A phenylalanine sits among valines, isoleucines and leucines on a largely helical face of the target, a DNA-binding helix-turn-helix protein from Lactobacillus. A 76-residue minibinder meets this face with two helices. All structures and binding outcomes here are computed, not measured in the lab.

Target: MTVGELLKEYRVKQNKNQKEFSAGIVSQSYYSKVEKNIHRITADDLLLLLTHNAISVKTFFEKLEIDPHQEQVNKVNAIFEEITKANYADNSLAQIKKLRQKLLN

Starting binder: PSEEEEERRRKIMARQVDIIEELMDALIEEGDVELLDPFMDKTLEFSENADDEIKKRIAKMFKKYAKFKAEVEANQ

Here is the predicted structure of the unmutated complex.
Amino acid sequence: MTVGELLKEYRVKQNKNQKEFSAGIVSQSYYSKVEKNIHRITADDLLLLLTHNAISVKTFFEKLEIDPHQEQVNKVNAIFEEITKANYADNSLAQIKKLRQKLLN
Amino acid sequence: PSEEEEERRRKIMARQVDIIEELMDALIEEGDVELLDPFMDKTLEFSENADDEIKKRIAKMFKKYAKFKAEVEANQ
């Protein structure tokens, strides 16, 4: 999950448009690009945005920290749950192809 | 459980291992070690309740996995 994606989640959850959320800290045009991951945001501007919108800096960075190992483990666990639910069926080749695409994405 | 029911269970698990092996082969082909490692950890966990025949199949899969990891290290 990117900084821009997480900012959008908080903004939508607060029922704010981009102009309201950016609140003159950065231009709405610049903020839109940050949400789309087209433009990076400075640490100073990010801190001001989070503080202005009453978002805990600690909580934001805790949610932003994605453990790459845990993400891969979660993918694998989901695939194995599907495998154990699989029926013995004639269309097993199609099932393998579907599972392969889910796993490799 | 009846002998028929036990045989059905073995067939289902054998099919599950077929799928697991196909997915392992795909991960090896793609060279995705970051996903392959947790995949093989889960495969080992799956094997804990398997009968001896299935465990032998999974042991062969781990030999292939070890060979692949040795090849990756040799190319670093």

That phenylalanine is target F80. Below, residues numbered up to 46 are the binder's, and those from 69 onward are the target's. Each candidate is built on and compared with the baseline, the best design so far.

Problem: Binder E34, in helix 2, grazes target Q72. What does E34S do to predicted affinity?

Solution: It leaves it about unchanged. Serine also just grazes Q72, so the glutamate probably adds little. The baseline stays.

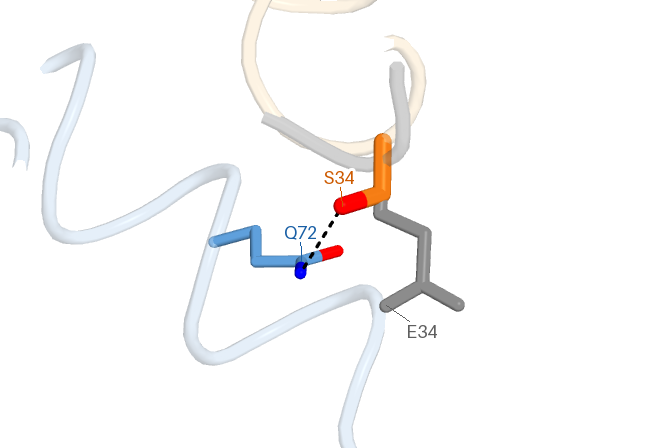
E34S beside target Q72, with the old side chain gray, the new one orange and target residues blue. Each close-up shows one of several predicted models, with close polar atoms joined by dashes; a bond that most other predictions lack is treated as absent in the text.

Problem: P38, in helix 2, rests on target V73 and V76. Is predicted binding preserved, improved or reduced following P38V?

Solution: Improved. Valine keeps both partners and adds Q72, while binder F46 now meets F80. Its branched, nonpolar side chain may fit this patch better, and replacing proline may regularize the helix. P38V enters the baseline.

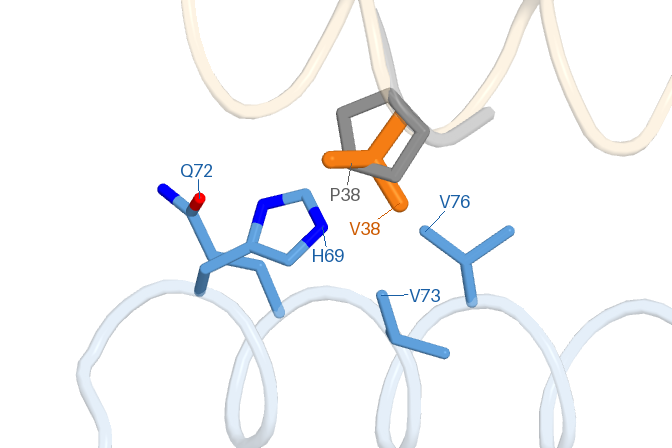
P38V with target H69, Q72, V73 and V76.

Problem: I12, in helix 1, has no lasting target contact. Would I12W be a predicted step backward?

Solution: No, more like standing still. Tryptophan reaches target T84, but this contact seems too peripheral to matter. The change is dropped.

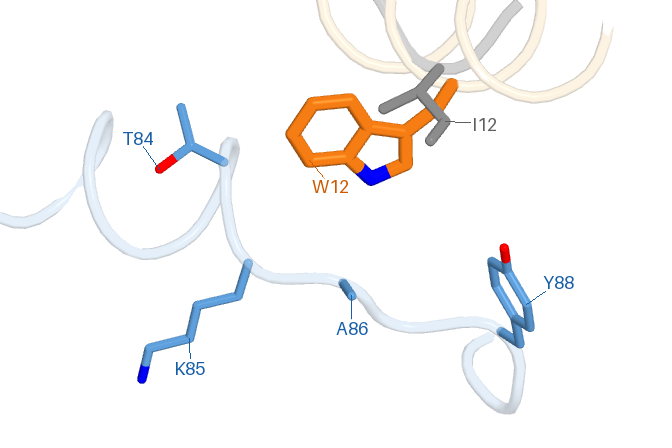
I12W with target T84, K85, A86 and Y88.

Problem: In helix 1, E22 touches target I96, and L23 lies against L99, R100 and L103; E34 grazes Q72. Is the E22N/L23F/E34P variant expected to hold on as well as before?

Solution: No, far less well. N22 leaves I96, F23 additionally reaches I79 and I83, and P34 still grazes Q72. Binder E29 loses a salt bridge to R100. The ring may crowd a space suited to leucine, though no change is tested alone. The baseline stays.

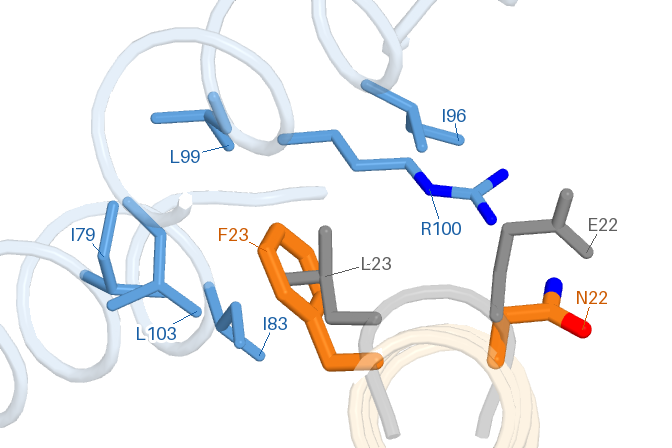
L23F and E22N with target I79, I83, I96, L99, R100 and L103.

Problem: R15, in helix 1, leans on target Y88 and hydrogen-bonds to S92. With R15P, would the modelled complex be more or less stable?

Solution: About equally stable. Proline gives up both contacts, suggesting that arginine contributes little overall. It is not adopted.

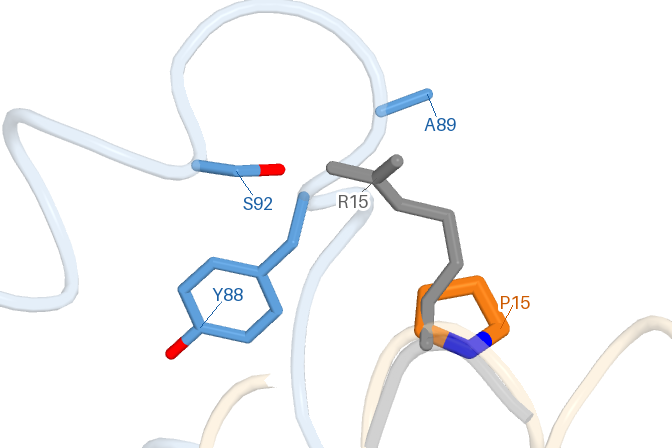
R15P with target Y88, A89 and S92.

Problem: In helix 1, E4 has no steady partner, R15 meets target Y88 and S92, and E22 touches I96. Would E4A/R15H/E22P tighten or loosen the predicted grip?

Solution: Tighten it. H15 nestles against Y88 and S92 and hydrogen-bonds to Q95, which binder I19 now touches too. P22 keeps I96, and A4 makes no contact. Histidine's compact, polar ring may suit this edge, but the credit cannot be divided. All three changes join the baseline.

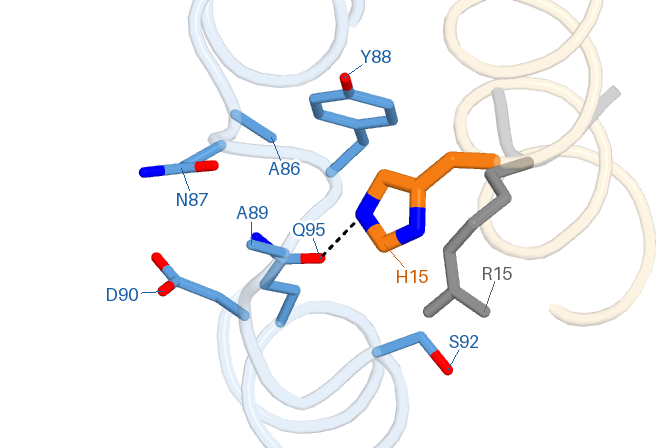
R15H with target Y88, S92, Q95 and neighboring loop residues.

Problem: In helix 1, Q16 touches target I83 and A26 touches R100; F39, in helix 2, covers V76, F80 and L103. What does Q16E/A26L/F39M do to predicted affinity?

Solution: It lowers it sharply. E16 adds T84 and L26 adds L104, but M39 only skims V76 and F80, and binder I20 loses I83. Removing the broad aromatic ring from the nonpolar center is a plausible cause. The candidate is discarded.

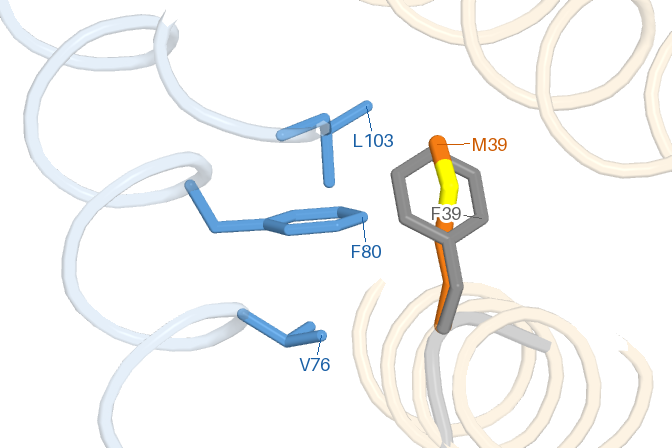
F39M with target V76, F80 and L103.

Problem: R8, in helix 1, brushes target Y88; H15 meets Y88, S92 and Q95; and L35, in helix 2, lies against Q72, K75 and L103. Is predicted binding preserved, improved or reduced following R8S/H15Q/L35T?

Solution: Reduced. S8 loses contact, Q15 retains only Y88, and T35 barely reaches its neighbors. Binder K42 also loses a hydrogen bond to N77. Thinner packing at 15 and 35 probably outweighs new contacts from Q16 to Y88 and E34 to Q72. The baseline stays.

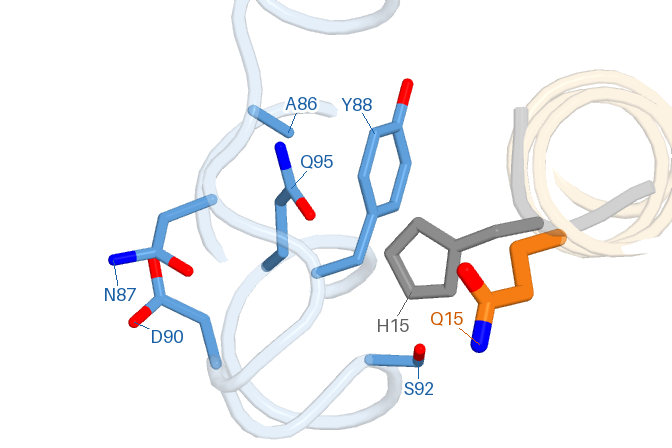
H15Q with target Y88, S92, Q95 and nearby loop residues.

Problem: I19, in helix 1, contacts target I83, Q95 and I96; A26 touches R100; and F46, in helix 2, meets F80. Would I19V/A26W/F46L be a predicted step backward?

Solution: Yes, binding worsens. V19 loses I96, L46 leaves F80, and binder H15 loses S92 and Q95. W26 adds L103 and L104, but L23 parts from R100. Shrinking one side chain and enlarging another may unsettle helix 1. Nothing carries forward.

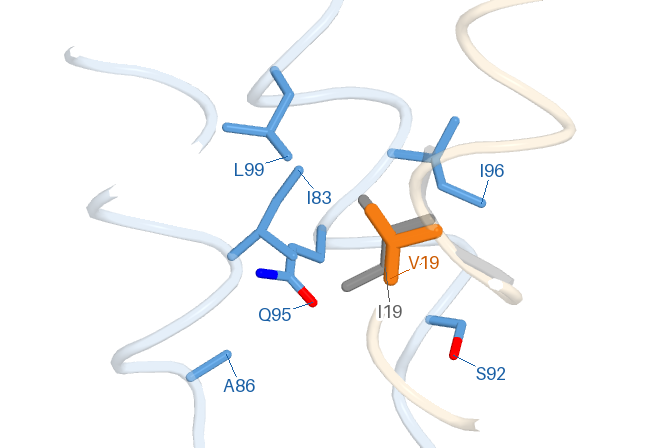
I19V with target I83, Q95, I96 and L99.

Problem: Q16 touches target I83, E34 grazes Q72, and L35 lies against Q72, K75 and L103. Is the Q16T/E34D/L35D variant expected to hold on as well as before?

Solution: No, less well. T16 keeps I83, D34 loses contact, and D35 retains only Q72, while contacts shift elsewhere. A short, charged aspartate is probably a poor substitute for leucine beside L103. The baseline stays.

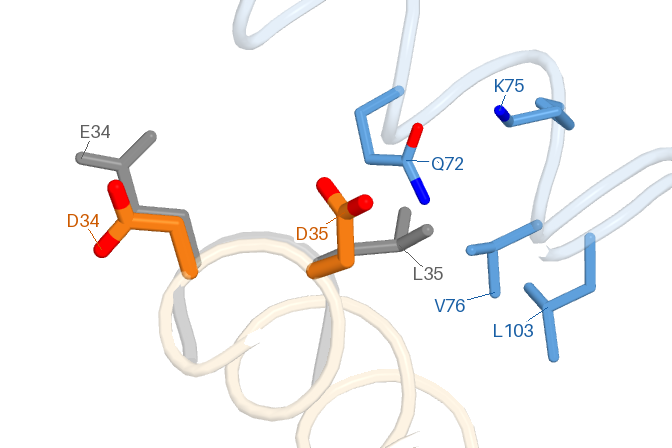
L35D and E34D with target Q72, K75, V76 and L103.

Problem: I20, in helix 1, sits on target F80 and I83; P22 touches I96; and E34 grazes Q72. With I20M/P22A/E34S, would the modelled complex be more or less stable?

Solution: About equally stable. M20 and A22 keep the same partners, and S34 hydrogen-bonds to Q72. Small gains and losses elsewhere may cancel. Similar nonpolar side chains seem acceptable at 20 and 22, but the baseline stays.

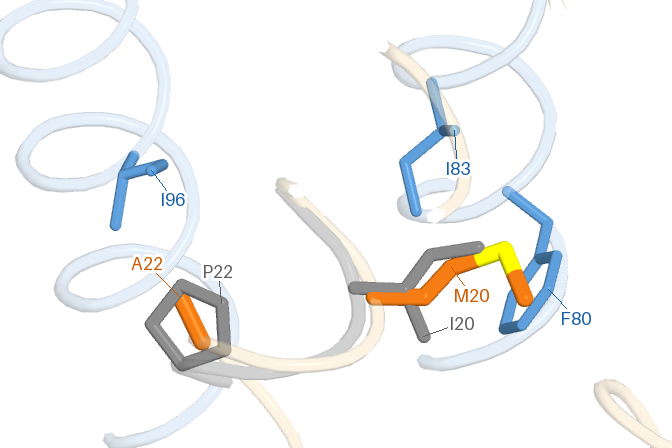
I20M and P22A with target F80, I83 and I96.

Problem: I19 contacts target I83, Q95 and I96, and P22 touches I96. K42, in helix 2, lies on V76 and F80 and hydrogen-bonds to N77. Would I19L/P22Y/K42L tighten or loosen the predicted grip?

Solution: Loosen it. L19 trades Q95 for N91, Y22 adds R100, and L42 keeps its neighbors but has no side-chain group for the hydrogen bond. That loss or the altered shapes in helix 1 could be responsible. The candidate is set aside.

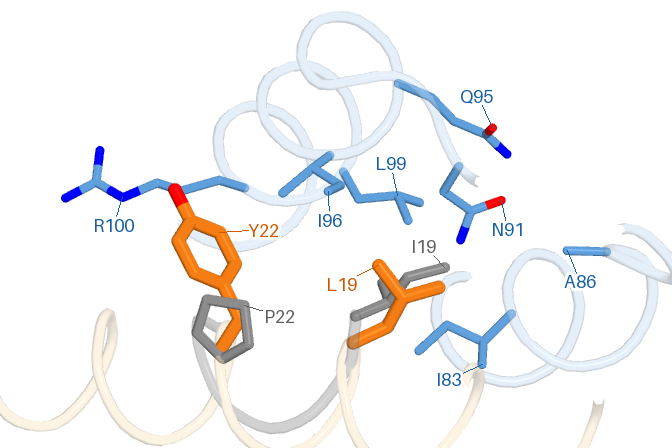
I19L and P22Y with target I83, N91, Q95, I96 and R100.

Problem: E34 still only grazes target Q72. What does E34S alone do to the predicted affinity of the present baseline?

Solution: It leaves it much the same. Serine now hydrogen-bonds to Q72, but a bond at the rim may be worth little more than one to water. E34 is retained.

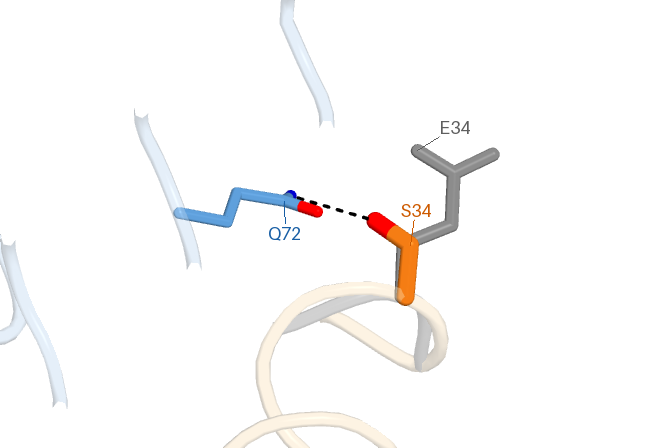
E34S with target Q72.

Problem: A26 touches target R100, its helix 1 neighbor L27 touches L103, and L35 lies against Q72, K75 and L103. Is predicted binding preserved, improved or reduced following A26H/L27V/L35A?

Solution: Greatly reduced. The binder can no longer be placed reliably, so its new contacts are unknown. Shortening both leucines may strip needed cover from L103, though histidine could also contribute. The baseline stays.

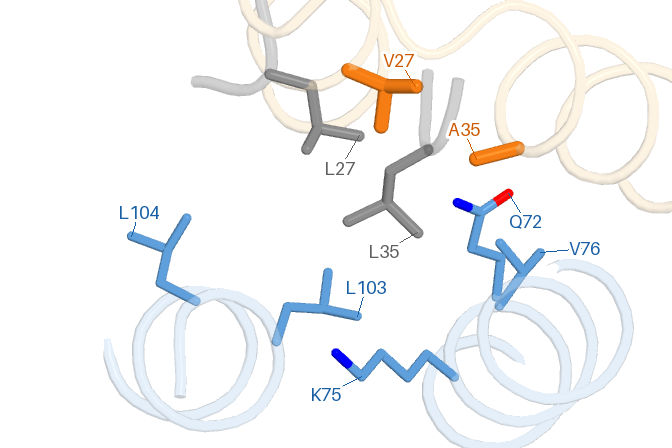
L35A and L27V with target Q72, K75, V76, L103 and L104.

Problem: L27 rests on target L103. Would L27E be a predicted step backward?

Solution: Yes, a large one. Glutamate only brushes L103 and L104, and binder F39 loses V76; a new salt bridge from E30 to R100 does not compensate. This single change suggests that position 27 needs nonpolar bulk. L27 is retained.

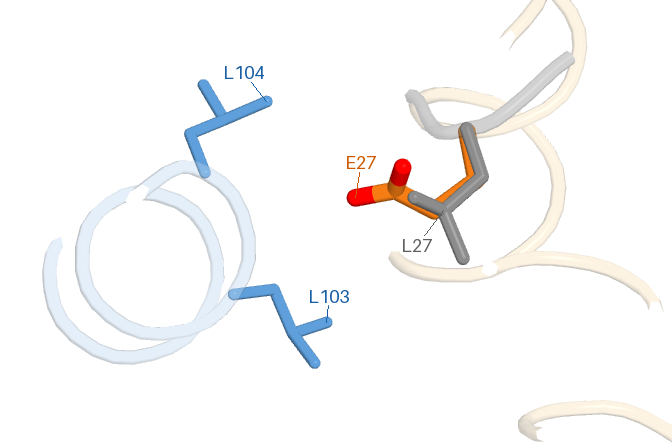
L27E with target L103 and L104.

Problem: E30, in helix 1, touches target L104. Is the E30V variant expected to hold on as well as before?

Solution: Yes, about as well. Valine keeps that contact, so charge seems unimportant at this edge. The baseline stays.

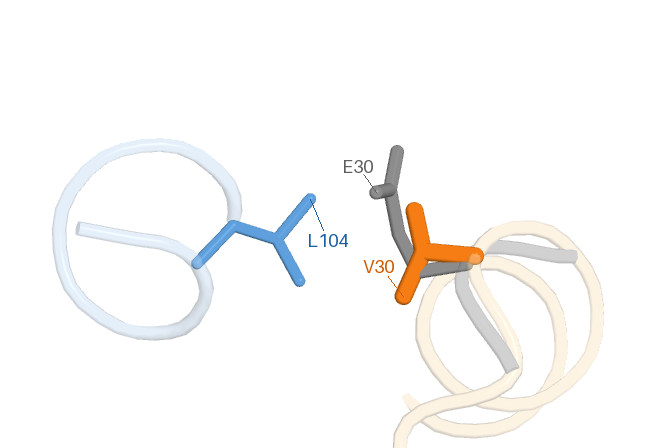
E30V with target L104.

The best design combines E4A, R15H, E22P and P38V. It is predicted to bind far better than the start, with a confidently modelled interface.

Final binder: PSEAEEERRRKIMAHQVDIIEPLMDALIEEGDVELLDVFMDKTLEFSENADDEIKKRIAKMFKKYAKFKAEVEANQ

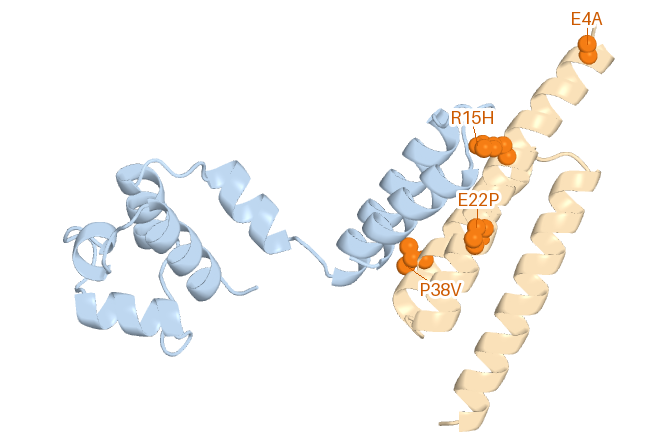
The final complex, with the target pale blue, the binder pale orange and side chains that differ from the start shown as orange spheres.

The predictions favor well-fitted nonpolar cover over target V76, F80, I83, I96 and L103. The clearest evidence, from single changes, supports leucine at binder position 27 and valine at 38. Combined changes suggest keeping isoleucine at 19, leucine at 23 and 35, and phenylalanine at 39 and perhaps 46. Position 20 accepts isoleucine or methionine. Around this core, the favored design has histidine at 15 for target Y88, S92 and Q95, lysine at 42 for N77, and compact side chains at 22 and 26.

Positions 12, 30 and 34 tolerate the single changes tried, with no predicted gain. The predictions argue against charge at 27 and, less directly, against short or polar residues at 35 and extra bulk at 23 or 26.